# Nanobody mutations at a strand-and-loop site on PaaD

The site on PaaD, a phenylacetic acid degradation protein from a Rhodospirillaceae bacterium, posed a problem of mixed chemistry. Its strands combined threonines and aromatic rings with charges of both signs, and an adjoining loop offered amide side chains and backbone groups. A binder had to cover the nonpolar patches without leaving the polar groups between them short of partners.

Target sequence: MNSTETAKKVASKILERDKTCRSMGICLEYINEGTATLSLEIKEQHVNGHGICHGGIIFTLSDSAFAFACNSRNAASVAQHASVTFIKPADLGDKLFATAKEISLVKRNGIYDVTVTNQNANVIAEFRGYSRTIKGPVLKEN

Starting nanobody (VHH): DVQLQASGGGSVQAGGSLRLSCVASQNTLDLIAMGWYRQVPGSQRERVALIIVSHKFYAGSVEGRFTISRDNAKNSIYLQMNNLKPEDSAVYYCRALDGRHYWGQGTQVTVSS

Modelled complex:
Amino acid sequence: MNSTETAKKVASKILERDKTCRSMGICLEYINEGTATLSLEIKEQHVNGHGICHGGIIFTLSDSAFAFACNSRNAASVAQHASVTFIKPADLGDKLFATAKEISLVKRNGIYDVTVTNQNANVIAEFRGYSRTIKGPVLKEN
Amino acid sequence: DVQLQASGGGSVQAGGSLRLSCVASQNTLDLIAMGWYRQVPGSQRERVALIIVSHKFYAGSVEGRFTISRDNAKNSIYLQMNNLKPEDSAVYYCRALDGRHYWGQGTQVTVSS
Repeated sequence: MNSTETAKKVASKILERDKTCRSMGICLEYINEGTATLSLEIKEQHVNGHGICHGGIIFTLSDSAFAFACNSRNAASVAQHASVTFIKPADLGDKLFATAKEISLVKRNGIYDVTVTNQNANVIAEFRGYSRTIKGPVLKEN
Repeated sequence: DVQLQASGGGSVQAGGSLRLSCVASQNTLDLIAMGWYRQVPGSQRERVALIIVSHKFYAGSVEGRFTISRDNAKNSIYLQMNNLKPEDSAVYYCRALDGRHYWGQGTQVTVSS
């Protein structure tokens, strides 16, 4: 199985189990080895009383893109540290895209950058995730 | 760094068509976003069309007349401009976002009455 096929199968398995992405409306747009793009349309349940998307929603979108990217090689991985910088607010009706890219992978430790943009390609947030590979693959053989 | 090379500009009569091309130095799916912007003298560049993965977004003034597309085999995006109007006259720029913004050289589009 090539690296792209592996990434797609891992992503499918994660989506099958990820109730948070499903309940929030987070969609997988693109997956490949070390990279993923997820999207979210900002609706009433995502905004505060001022119509501005909660930072935690943007963090969850970013963390999800990070998770798909760092697990894409079928080496089960978890987050050890993450940071986010909010650049511009997201408003009701925006469509956000979170693109995770692998910056470094050394043994069991990975670093991934996630850029969140809106439908106008304006940067909403920058996120950096630090992953740690754990035992076992994501995909179980039967 | 991303290198972008735009082409396809020219002069046409109102109602005519043109197709702009932008070749990137890498696979366009490895870029966060790509798009077309235009500028008339004395104004800021304005977004015309944007492609993010498979999603396409257009300025209201061009929706229904312009179509952005992607050909990953050629590392390229295109802007098909139909039913051109004099107000579409501008220098058109290709743009990519990948950690930072990259711009191609402008290509002049001139639409005469």

All structures were computed, and every gain or loss in binding came from a model's assessment of the interface, not from an experiment. Residues were numbered sequentially along each chain, without an antibody numbering scheme. Each round mutated the reference, meaning the best design up to that point.

## Round 1: F57T

Binder F57, in CDR2, lay against target F97 and Q119. Replacing it with threonine left predicted binding essentially unchanged, and the starting design remained the reference.

T57 only grazed target Q119 and N120. Binder L50 lost its contact with target A121 and binder H55 its packing on target E29, while binder I52 reached target Q119. That new contact may have partly made up for the missing ring.

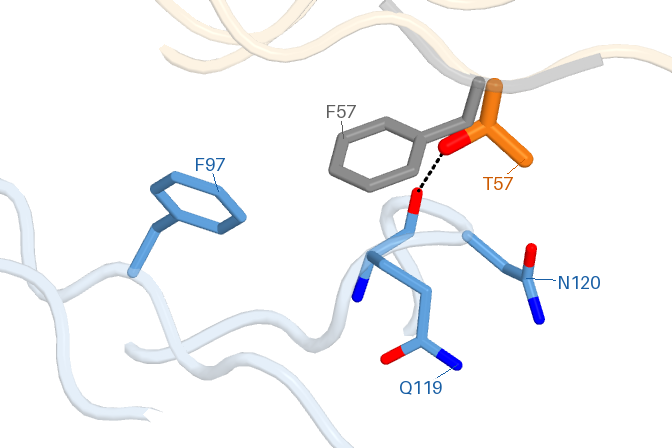
F57T beside target F97, Q119 and N120, with the old side chain in gray, the new one in orange and target residues in blue. Each close-up shows one of several predicted models, with close polar atoms joined by dashes; the text follows the consensus of the predictions, so the two can differ.

## Round 2: V53H

In the same loop, binder V53 rested on target E29, Y30 and T37. Histidine here brought neither a predicted gain nor a loss, and it was not kept.

H53 still touched target Y30 and T37 and formed a hydrogen bond to T37, but no longer packed on E29. The exchange of some packing for a polar contact appeared to be an even one.

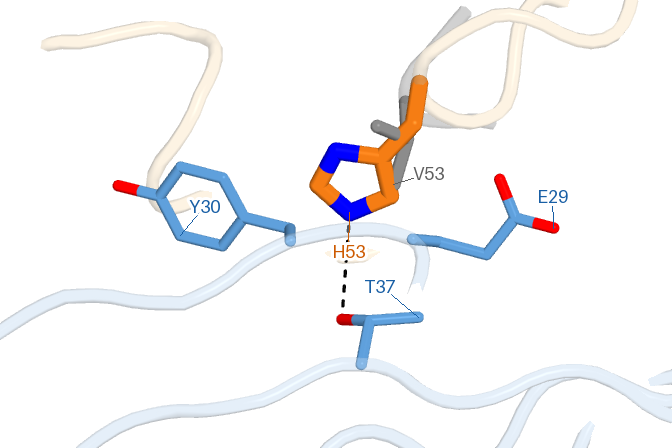
V53H with target E29, Y30 and T37.

## Round 3: L31E/I32L

Both mutations fell in CDR1, where binder L31 brushed target K101 and binder I32 sat on target T99 and T115. The pair caused a large predicted loss and was discarded.

The model could not place this variant with confidence, so there were no new contacts to interpret. A new charge or altered branching against the threonines could have been responsible, and this round could not separate them.

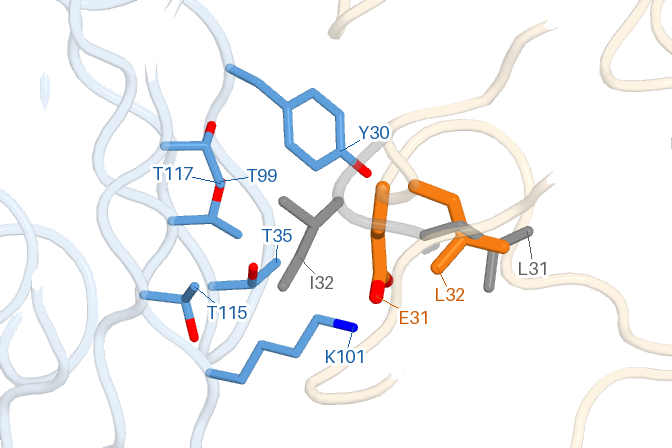
L31E/I32L laid onto the earlier design's pose, near target Y30, T35, T99, K101, T115 and T117.

## Round 4: L29Q/H101Y

Binder L29, in CDR1, leaned on target Y30, and binder H101, in CDR3, had only marginal contact with target A121. Together the mutations gave a large predicted gain, and the variant became the reference.

Q29 stayed against target Y30, while Y101 hydrogen-bonded to the backbone of target A121. Binder I52 gained packing on target Q119 and A121, and binder V53 lost it on target Y30. Tyrosine's longer reach may have improved the fit to the target loop, but neither mutation could be credited alone.

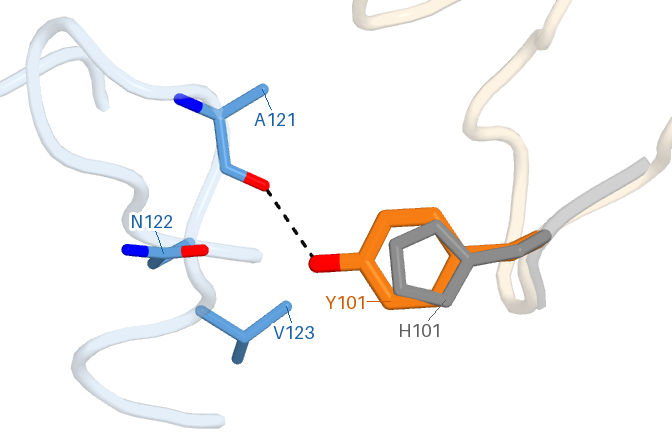
H101Y beside target A121, N122 and V123.

## Round 5: V53R

In the new reference, binder V53 touched target E29 and T37. Arginine produced a predicted gain and was carried forward.

R53 packed on target Y30 and T37 and hydrogen-bonded to T37. Histidine had made the same contacts without benefit, albeit in the starting design, so these did not explain the gain. Arginine's flexibility or its positive charge near target E29 might have helped, although no salt bridge appeared.

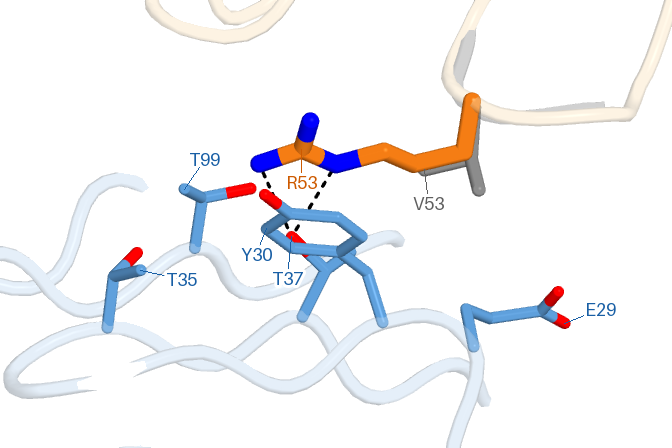
V53R among target E29, Y30, T35, T37 and T99.

## Round 6: L50I

Binder L50, in CDR2, sat against N120 and A121 of the target loop. The switch to isoleucine was a predicted gain, and it joined the reference.

I50 kept the same partners, and binder R95 in CDR3 gained a hydrogen bond to the backbone of target A121. Moving the side-chain branch closer to the main chain may have let the loop settle within reach of that arginine.

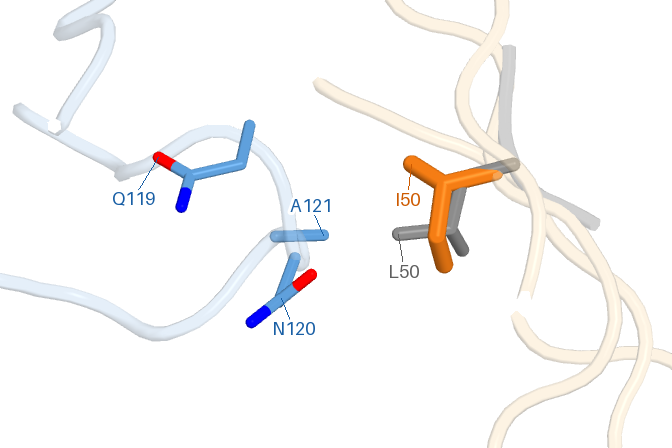
L50I next to target Q119, N120 and A121.

## Round 7: D98K

Binder D98, in CDR3, formed a salt bridge with target K101. A large predicted loss followed its replacement by lysine, so the aspartate stayed.

K98 placed a positive charge close to the target's lysine. Turning an attraction into a repulsion was the likely cause.

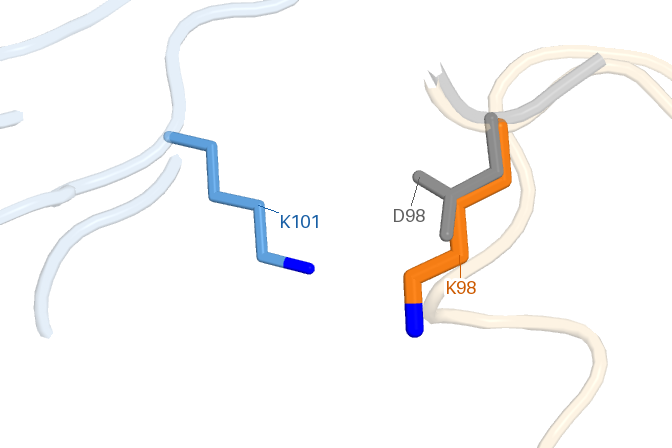
D98K facing target K101.

## Round 8: F57L

The ring of binder F57 still covered target F97 and Q119. With leucine in its place the predicted loss was large, and the reference did not change.

L57 retained both partners, but contacts shifted around the target loop. Binder Y101 lost its hydrogen bond to the backbone of target A121. Binder Y37 bonded to the backbone of target N120, binder R95 bonded to target N122, and binder I50 packed on target Q119.

The nanobody may have been seated less favorably. Since threonine had been tolerated in the starting design, a simple need for an aromatic ring did not explain the result.

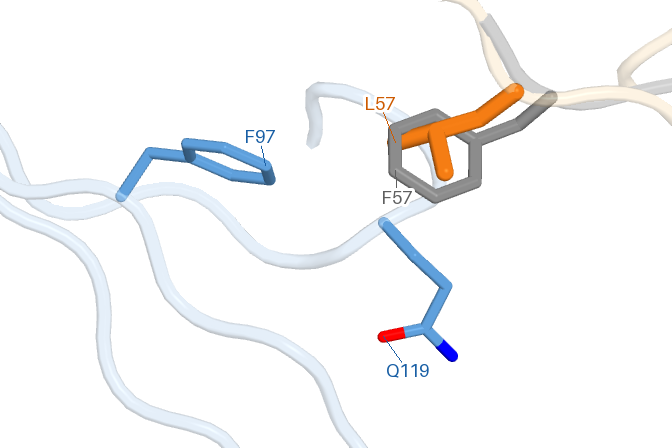
F57L against target F97 and Q119.

## Round 9: H55G

Binder H55, in CDR2, hydrogen-bonded to target E29 and packed on both E29 and F97. Glycine led to a large predicted loss and was dropped.

No reliable binding arrangement emerged. Removing the side chain presumably gave up both polar and packing contacts, and glycine may also have loosened CDR2.

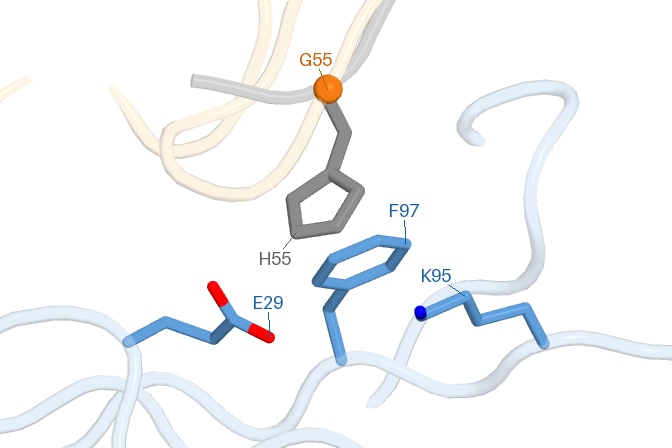
H55G laid onto the earlier design's pose, with target E29, K95 and F97.

## Round 10: L31E

Binder L31, which lightly touched target K101, was now mutated without its neighbor. The outcome was a large predicted loss, and leucine was retained.

The docking was again uncertain. Glutamate alone could therefore have accounted for round 3, which left the effect of I32L unknown. A nearby target lysine did not make an acid welcome, perhaps because the leucine helped support the shape of CDR1.

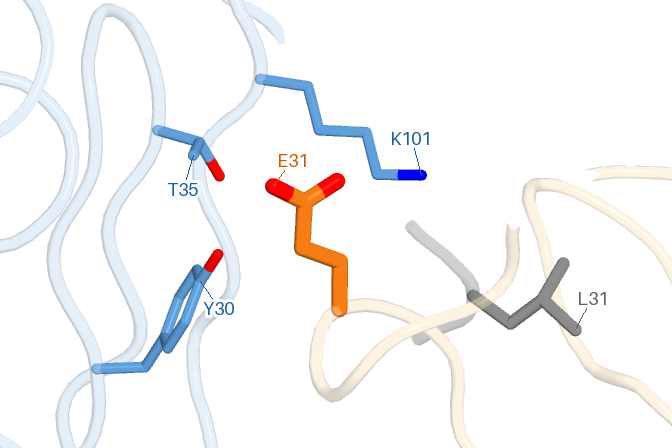
L31E laid onto the earlier design's pose, near target Y30, T35 and K101.

## Round 11: A33I

Binder A33, in CDR1, only just reached target A121. Isoleucine at this position meant a large predicted loss, leaving the reference as it was.

The model settled on no trustworthy complex. A bulky, branched side chain may have crowded the target loop or neighboring binder residues, so the sparse contact need not have meant spare room.

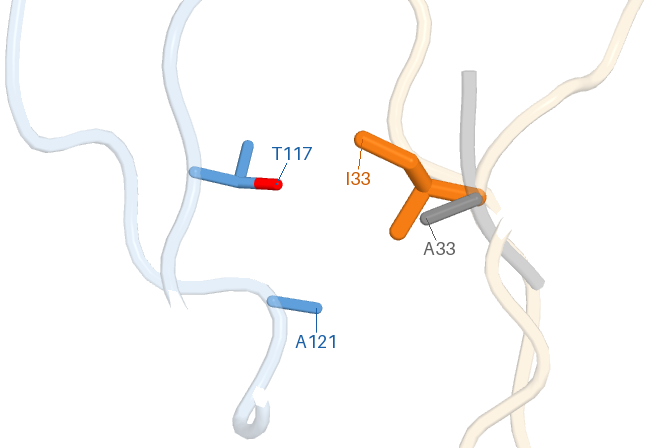
A33I beside target T117 and A121.

## Round 12: I50L/H55N

Binder I50 packed on target N120 and A121, while binder H55 lay on target E29 and F97 and hydrogen-bonded to E29. The double mutant showed a large predicted loss and was set aside.

L50 kept the same partners, but binder R95 lost its bond to the backbone of target A121, mirroring round 6. N55 hydrogen-bonded to target E29 and K95 and touched target F97, without packing on E29. Undoing L50I probably contributed, and asparagine's share could not be isolated.

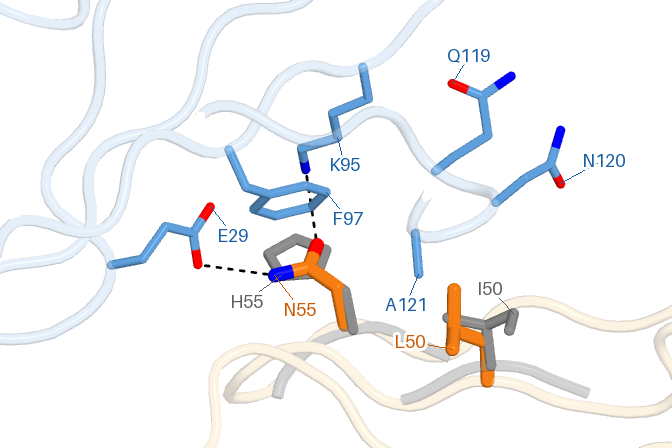
I50L/H55N with target E29, K95, F97, Q119, N120 and A121.

## Round 13: Y101N

By this stage binder Y101 hydrogen-bonded to the backbone of target A121 and V123. Predicted binding held about level with asparagine, and the reference kept its tyrosine.

N101 made no lasting contact with the target, while binder R95 gained packing on target A121. The tyrosine's bonds thus seemed dispensable here, possibly because R95 also held the loop. This was further reason not to assign round 4's gain to H101Y alone.

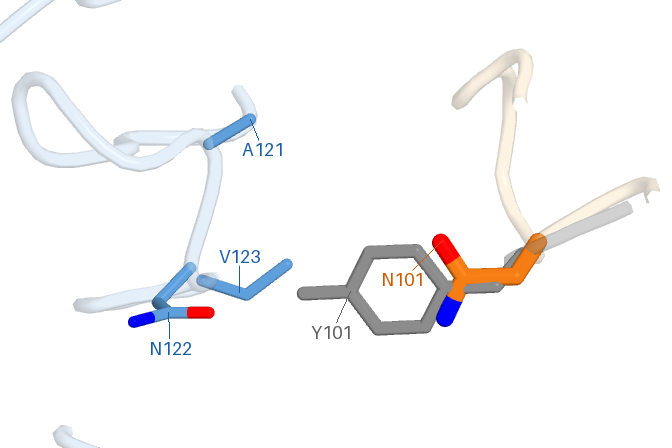
Y101N near target A121, N122 and V123.

## Round 14: L97F

Binder L97, in CDR3, rested against target V123. Phenylalanine resulted in a large predicted loss and was not adopted.

The new ring reached target T115 and T117 as well as V123. Binder I32 shifted from target T115 to K101, the backbone hydrogen bond to target K101 passed from binder D30 to D98, and binder I52 touched target Q119. Binder R95 lost its bond to target A121. The ring apparently won its extra packing by displacing neighbors from better positions.

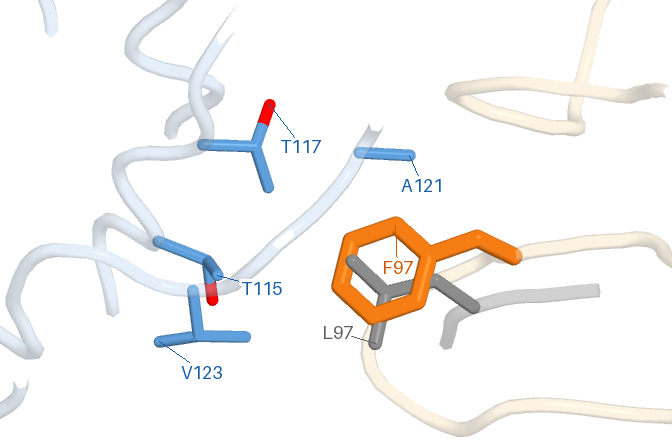
L97F among target T115, T117, A121 and V123.

## Round 15: R53Y

Binder R53 packed on target Y30 and T37 and hydrogen-bonded to T37. Tyrosine gave a large predicted loss, so arginine remained.

Y53 made the same contacts, as histidine had earlier, so contacts could not distinguish the three. A bulky, rigid, uncharged ring may have suited the surface near target E29 less well than a flexible cation.

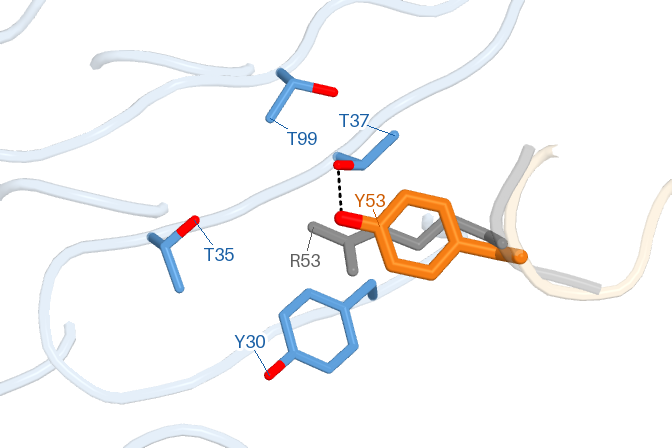
R53Y with target Y30, T35, T37 and T99.

## The final design

The best design was the reference from round 6, carrying L29Q/L50I/R53 in place of V53/H101Y, that is, the four mutations L29Q/L50I/V53R/H101Y. It showed a large predicted gain over the start, with a confidently modelled interface.

Final sequence: DVQLQASGGGSVQAGGSLRLSCVASQNTQDLIAMGWYRQVPGSQRERVAIIIRSHKFYAGSVEGRFTISRDNAKNSIYLQMNNLKPEDSAVYYCRALDGRYYWGQGTQVTVSS

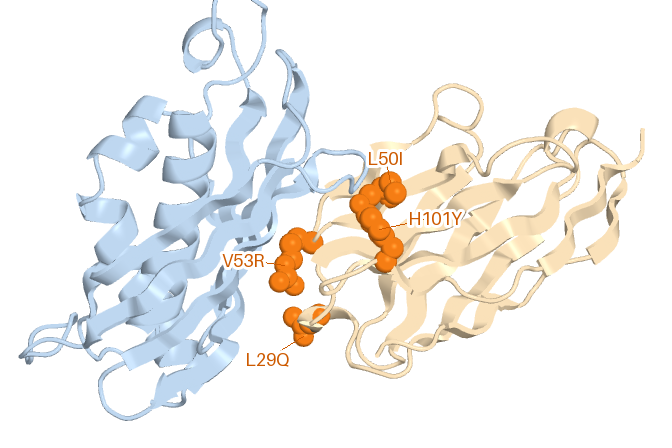
The whole final complex, with the target in pale blue, the binder in pale orange and side chains that differ from the start as orange spheres.

## What the predictions favored at this site

On the strands, the predictions favored an acid at binder position 98 opposite target K101, arginine at 53 against target Y30 and T37, and histidine at 55 spanning target E29 and F97. Binder I32 covered the target threonines, and binder I52 and F57 covered target F97. Phenylalanine remained the safest choice at 57, where the replacements gave mixed results.

At the target loop, they favored isoleucine over leucine at binder position 50, with binder R47 bonding to target N120 and binder R95 to the backbone of target A121. Glutamine at 29 and tyrosine at 101 were favored as a pair, although the tyrosine later proved replaceable.

The predictions argued against a positive charge at binder position 98, glutamate at 31, glycine at 55, leucine at 57 and tyrosine at 53. They also favored keeping position 33 small and position 97 leucine-sized, since added bulk at either brought a large predicted loss.